A nanobody against a BadM/Rrf2 family regulator

The nanobody covers a patch of helices and loops on a BadM/Rrf2 family transcriptional regulator from Halanaerobium, where glutamates, aspartates and lysines lie among alanines, threonines and a phenylalanine. All structures and binding changes described here come from computational prediction, and none has been measured.

Target sequence: MEISSQARYGLRALMYIAASEGSQAIPLREIAEKQNISERYLEQLFAKLKKADLVKGIRGAHGGYLLNQSPEEITAADILKVLEGPVISEQGPEKISSEAEIYKKAAYELWNGLENLIFKHLAAITLADLSKRAAEIKANNSDGYIYHI

Starting nanobody: EVQVVESGGGLVQPGGSLRLSCAASGFGFDFSAAQVAWYRQAPGNQHERVAIITINGSAYYRDSVKGRFTISRDNAKNTGYLQMNSLKSEDTAVYYCATLLIGIGPGEKNEKYWGQGTQVTVSS

Computed backbone of the complex, before any changes:
């Protein structure tokens, strides 16, 4: 199982906005530069996020994006529902008319159960939690960095 | 139907303490899958969130109440709490509990349920 690039980059972009926090919109060019993500790719991600009301766009020369909800209310589940959608599940059969469809339904129930557990875990983690953790990591590395030999 | 009921409000002198409770119930309502938040509204003002506790127990506070208020939850009792210490006259408001049930299926929306409010009055 692998989380898509779209979900990974979208999460980091939202974490950047949450950490930069305040009243000023963040232009996509700034996020692209600071997070090493293509600006064109961010445009596609933010179109989805805006449609889902996770962010709001501000027009003008000093425009950009703001979170549309507080970081304490936005969960990782909310973000993944928008950027990934279903992670594991296939549609189960609506009608059982063959032996193969019996096995498909049983397998669907297995995978659907696992997907529910994944989203339940993500629903317990907010952007605020992630931003707090990022700040802790930054503080622990303020006087040092990893040096490879 | 999901019901959210606050209790524990009242009249207290400045510097005093109150503990608010937020009891949630309803068929099919999973309190352990909900965030719990406390809002307050003074007359003529908009609602403001004073505290929120997440599903995993992380707590976040409005700056004006940090260090004085503590939010907690007891999932076995389907109850959230707001311990309010060192109360000031500016804390006078109707306090509302809100529960935000997080939708876990694809396309499922989050659902927010409000209590009716409990009055907290801080005066000499």
């Amino acid at each position: 199982m692998e989380i898509s690039s779209q979900a990974r980059y979208g999460l980091r972009a939202l974490m950047y906005i949450a950490a930069s926090e305040g009243s000023q919109a963040i232009p996509l060019r700034e996020i692209a530069e600071k997070q090493n993500i293509s600006e064109r790719y961010l445009e596609q991600l933010f179109a989805k996020l805006k449609k889902a009301d996770l962010v709001k766009g501000i027009r003008g020369a000093h425009g950009g994006y703001l979170l549309n909800q507080s970081p304490e209310e936005i969960t990782a589940a909310d973000i993944l529902k928008v950027l990934e959608g279903p992670v594991i599940s296939e549609q189960g059969p609506e009608k059982i008319s063959s032996e193969a469809e019996i096995y498909k339904k049983a397998a669907y129930e297995l995978w659907n159960g696992l997907e529910n557990l994944i989203f339940k875990h993500l629903a317990a983690i907010t952007l605020a939690d992630l931003s707090k953790r990022a700040a802790e990591i930054k503080a622990n590395n303020s006087d040092g960095y990893i040096y490879h030999i | 139907e999901v019901q959210v009921v606050e209790s524990g409000g009242g009249l207290v002198q400045p510097g005093g303490s109150l503990r608010l409770s937020c009891a949630a119930s309803g068929f099919g309502f999973d309190f352990s899958a909900a965030q719990v938040a406390w809002y307050r509204q003074a007359p003529g003002n908009q609602h403001e969130r004073v505290a929120i506790i997440t599903i995993n127990g992380s707590a976040y506070y409005r700056d004006s109440v940090k260090g004085r208020f503590t939010i907690s939850r007891d999932n076995a009792k389907n109850t959230g709490y707001l311990q309010m210490n060192s109360l000031k006259s500016e804390d006078t408001a109707v306090y509302y509990c809100a529960t935000l049930l997080i939708g876990i299926g694809p396309g499922e929306k989050n659902e927010k349920y409000w209590g009716q409010g409990t009055q907290v009055t801080v005066s000499s």

Residues are numbered sequentially along each chain, not by an antibody scheme. Every substitution is in the binder, and each mutant is compared with its parent, the best design so far.

1. How do I to Y at position 52, I to Y at 104 and E to W at 108 affect recognition of the target? Predicted recognition suffers. In the parent, I52 of CDR2 rests against target E72, while in CDR3, I104 grazes target F119 and the E108 backbone hydrogen-bonds to target K81. Three large aromatics may crowd these sites, but the mutant cannot be placed reliably, so the cause stays open.

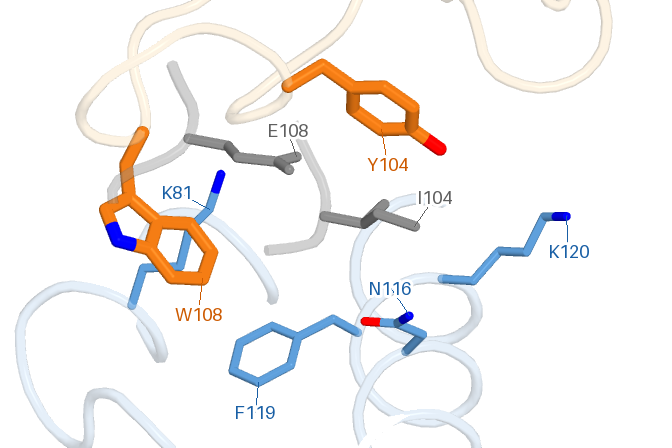
I to Y at 104 and E to W at 108, overlaid on the parent's pose, with old side chains gray, new ones orange and target K81, N116, F119 and K120 blue. The close-ups each come from a single predicted structure, whose polar contacts are dashed; the text counts only contacts that most of the models share.

2. How would you characterise D to Q at position 30, Q to R at 35 and Y to R at 60? Unfavourable: modelled binding suffers. The parent's Y60 lies against target E72 and A128 and hydrogen-bonds to target D129, a combination arginine may struggle to reproduce. In CDR1, Q35 bonds to the target's E72 backbone and D30 only brushes target K120. No dependable pose emerges, and no single substitution can be blamed.

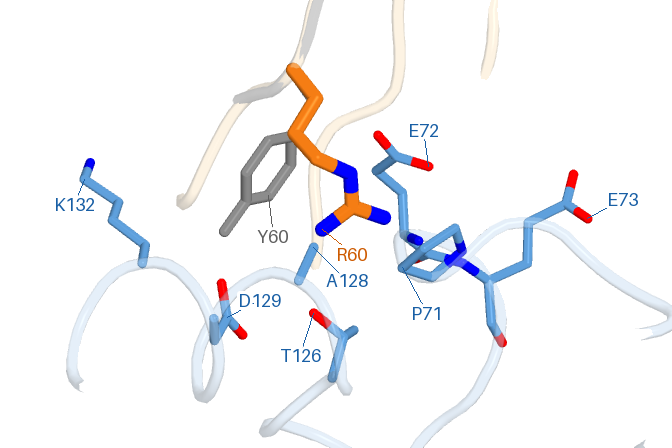
Y to R at 60, overlaid on the parent's pose, near target E72, A128 and D129.

3. Does binding survive N to W at position 56 intact? No, it is predicted to weaken. N56 of CDR2 sits against target A124 and hydrogen-bonds to its backbone. Tryptophan is plausibly too bulky to replace a small amide there, although the mutant's placement is uncertain.

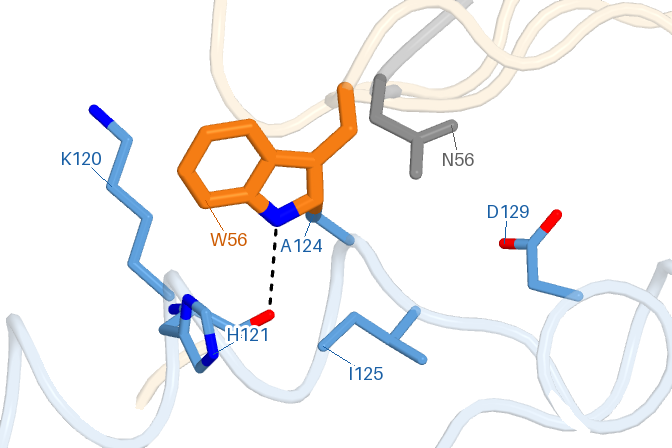
N to W at 56, near target K120, A124 and D129.

4. Is binding enhanced by D to L at position 30, I to A at 52 and P to A at 106? No, it is diminished in the prediction. Binder D30 is peripheral, but I52 contacts target E72, and P106 contacts target P86 and E115. Alanines would offer less packing surface, a possible explanation that the unsettled pose cannot confirm.

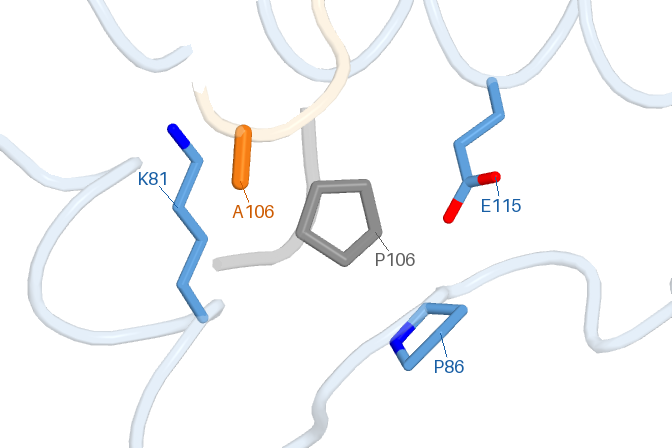
P to A at 106, near target K81, P86 and E115.

5. What happens to recognition with Q to R at position 35, N to K at 56 and Y to N at 60? It is expected to suffer. The parent residues hydrogen-bond to the target backbone at E72, A124 and D129, respectively. The mutant has no trustworthy pose, suggesting that extra positive charge near acidic residues does not easily replace well-placed bonds.

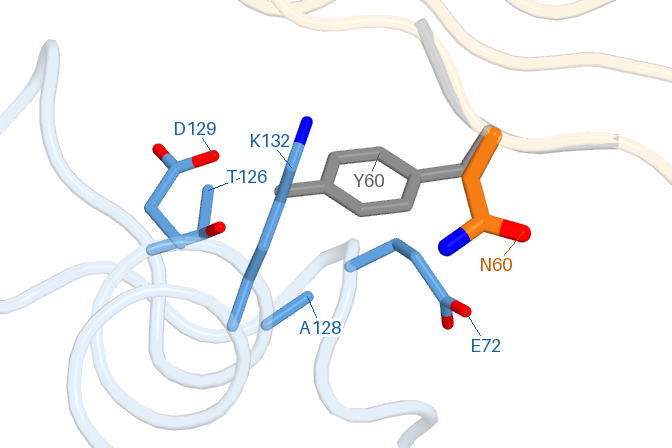
Y to N at 60, overlaid on the parent's pose, near target E72, A128 and D129.

6. What is the effect of Q to H at position 35 alone? Unfavourable: computed binding suffers. Histidine is polar too, but its shorter, stiffer side chain may miss the target E72 backbone that glutamine reaches. Its actual contacts remain unresolved.

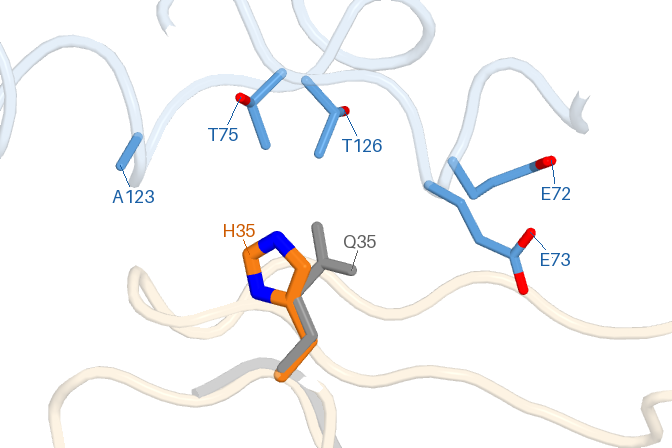
Q to H at 35, near target E72, E73 and T75.

7. Does binding survive I to E at position 52, G to E at 103 and P to I at 106? No, predicted binding weakens, and the pose is uncertain. Glutamate at 52 would face the like charge of target E72. Binder G103 bonds through its backbone to target K81 and may have no room for a side chain. The change at 106, beside target P86, cannot be judged separately.

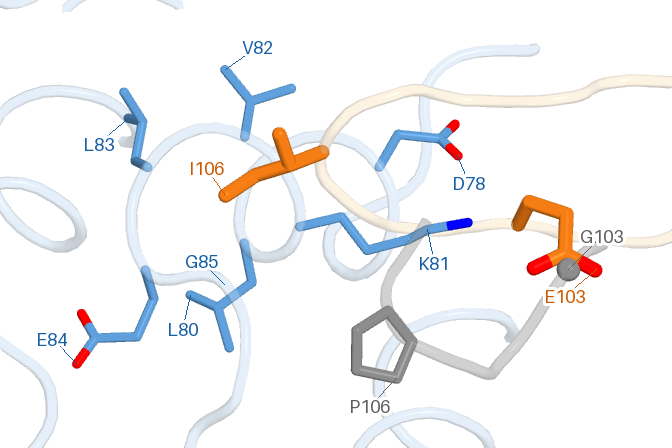
P to I at 106 and G to E at 103, overlaid on the parent's pose, near target D78, K81 and G85.

8. Is binding enhanced by Q to I at position 35 and P to I at 106? Yes, predicted binding is greatly enhanced, and this mutant becomes the parent. I35 gives up the bond to target E72 and makes only light contact. I106 keeps target P86 and exchanges target E115 for G85 and F119, which suit a branched hydrocarbon. Binder I52 and L100 now also meet target E73, and binder I104 meets target N116. Broader packing probably outweighs the lost bond, though neither substitution earns the credit alone.

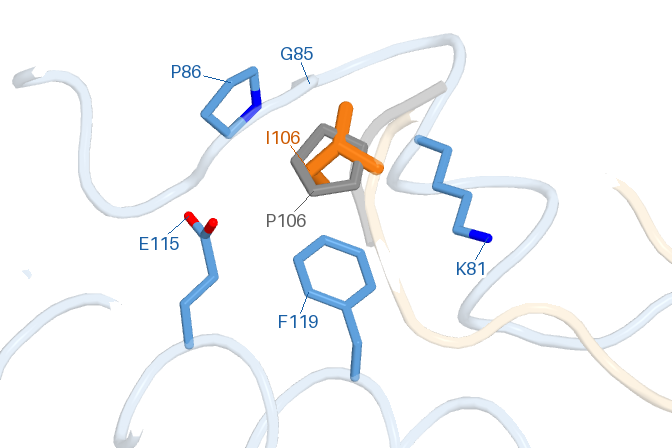
P to I at 106, near target G85, P86, E115 and F119.

9. How does L to N at position 100 affect recognition? Modelled recognition suffers severely. L100 of CDR3 lies against target E73, whereas asparagine hardly reaches it, and binder I102 loses its contact with target T75. Even glutamate has a nonpolar stem, and leucine may cover it while steadying the loop.

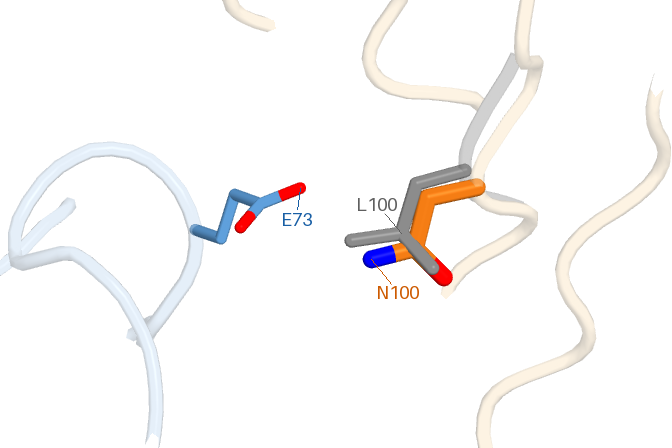
L to N at 100, beside target E73.

10. How would you characterise T to S at position 54, G to R at 105 and K to R at 112? Favourable: predicted binding improves, and all three carry forward. S54 touches target T126 more lightly than threonine, R105 loses glycine's backbone bond to target K81, and R112 keeps lysine's salt bridge to target E73. These contacts do not explain the gain.

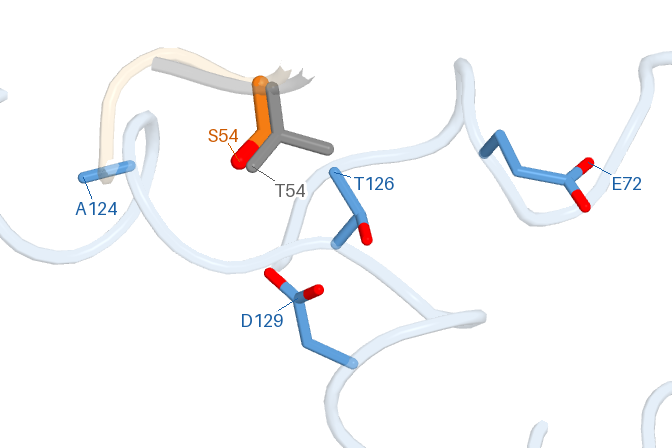
T to S at 54, near target A124, T126 and D129.

11. Does binding survive A to L at position 33 intact? Yes, and it is predicted to improve, making this mutant the parent. Alanine at this CDR1 site has no consistent partner, while leucine reaches target K120. The longer side chain probably gains nonpolar contact with the lysine's hydrocarbon stem.

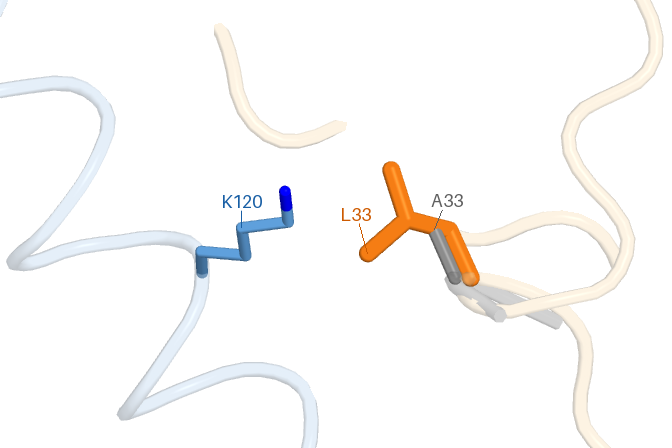
A to L at 33, beside target K120.

12. Is binding enhanced by L to H at position 100? No, computed binding is diminished. Histidine only skims target Q69 and E73, giving up leucine's close fit against the latter. As with asparagine, a more polar side chain seems to pack poorly here.

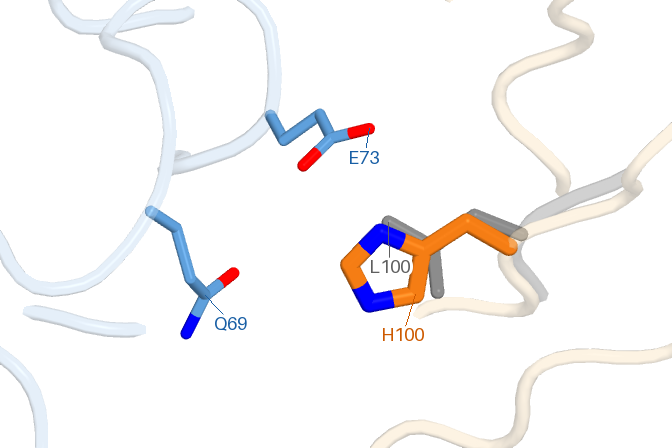
L to H at 100, near target Q69 and E73.

13. What do I to H at position 52, G to E at 103 and R to E at 105 do to recognition? It suffers greatly in the prediction, with no reliable pose. In the parent, I52 lies against target E72 and E73, G103 bonds to target K81, and R105 grazes that lysine. Disturbed packing or repulsion from target D78 could contribute, but the effects cannot be separated.

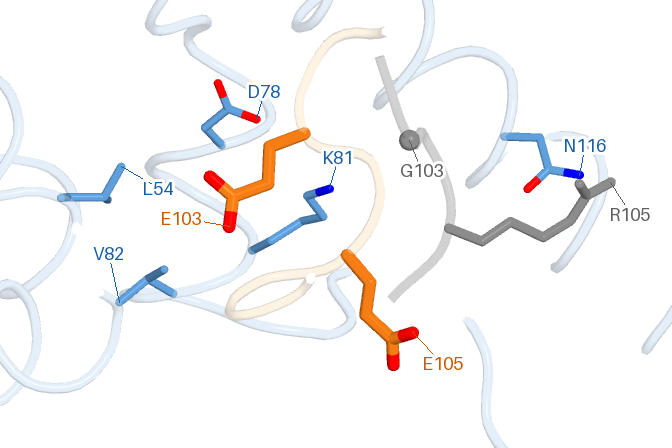
R to E at 105 and G to E at 103, overlaid on the parent's pose, near target D78, K81 and N116.

14. What is the effect of I to L at position 102 and I to T at 106? Unfavourable: modelled binding suffers. L102 retains the contacts with target T75 and A123. T106, however, merely brushes target P86, where isoleucine spans target K81, G85, P86 and F119. Binder N56 also loses a bond to target D129. The smaller, polar threonine is the likelier cause, though it is not tested alone.

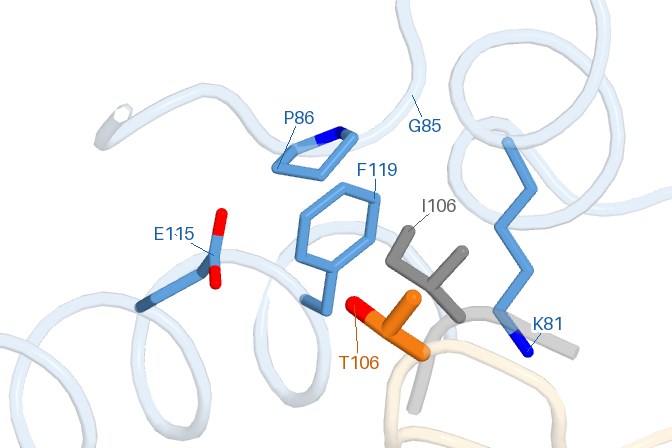
I to T at 106, near target K81, G85, P86 and F119.

15. Does binding survive S to H at position 58 and R to L at 105 intact? No, it is expected to weaken. H58 keeps serine's hydrogen bond to target D129 and presses against that residue, while L105 stays as loosely engaged as arginine. Binder N56 loses its bond to the same aspartate, and binder I106 slips off target K81. Histidine may crowd its CDR2 neighbour, but either substitution could be responsible.

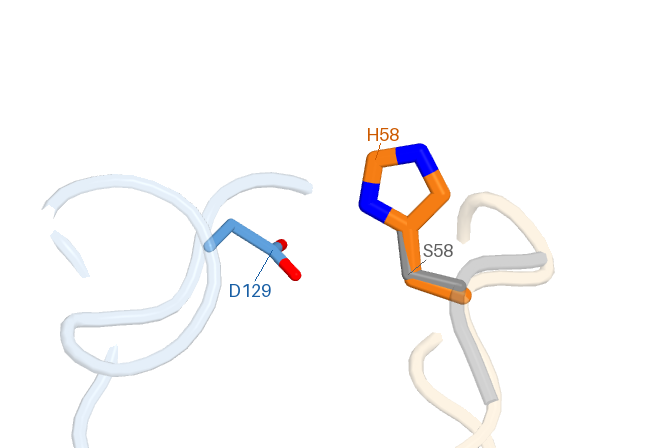
S to H at 58, beside target D129.

The best design overall is mutant 11, predicted to bind far better than the start. It carries A to L at position 33, Q to I at 35, T to S at 54, G to R at 105, P to I at 106 and K to R at 112.

Final nanobody: EVQVVESGGGLVQPGGSLRLSCAASGFGFDFSLAIVAWYRQAPGNQHERVAIISINGSAYYRDSVKGRFTISRDNAKNTGYLQMNSLKSEDTAVYYCATLLIGIRIGEKNERYWGQGTQVTVSS

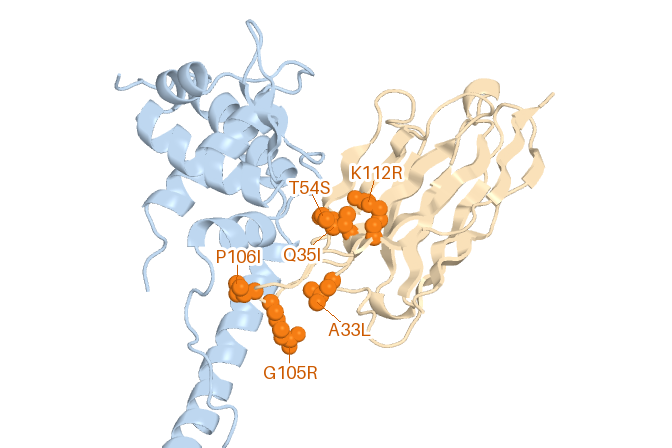
The final complex, with the target pale blue, the binder pale orange and side chains that differ from the start as orange spheres.

What does this target want from a binder? The predictions favour aliphatic side chains, even beside charged residues: L33 against target K120, I35 and L100 against target E73, I52 against target E72 and E73, and I106 across target K81, G85, P86 and F119. Binder I55, I102 and I104 extend this packing.

The favoured design also keeps a polar network. Binder N56, S58 and Y60 hydrogen-bond to target D129, while binder Y39, R49 and R112 engage the target's E72 and E73 pair. Binder N110 bonds to target D78, and the CDR3 backbone at 103 and 108 bonds to target K81.

The clearest things to avoid are polar replacements at binder position 100, tryptophan at 56 and histidine at 35. With less certainty, because they come only in combination, the predictions also disfavour small side chains at 106, glutamate at 103, and replacing I52 or Y60.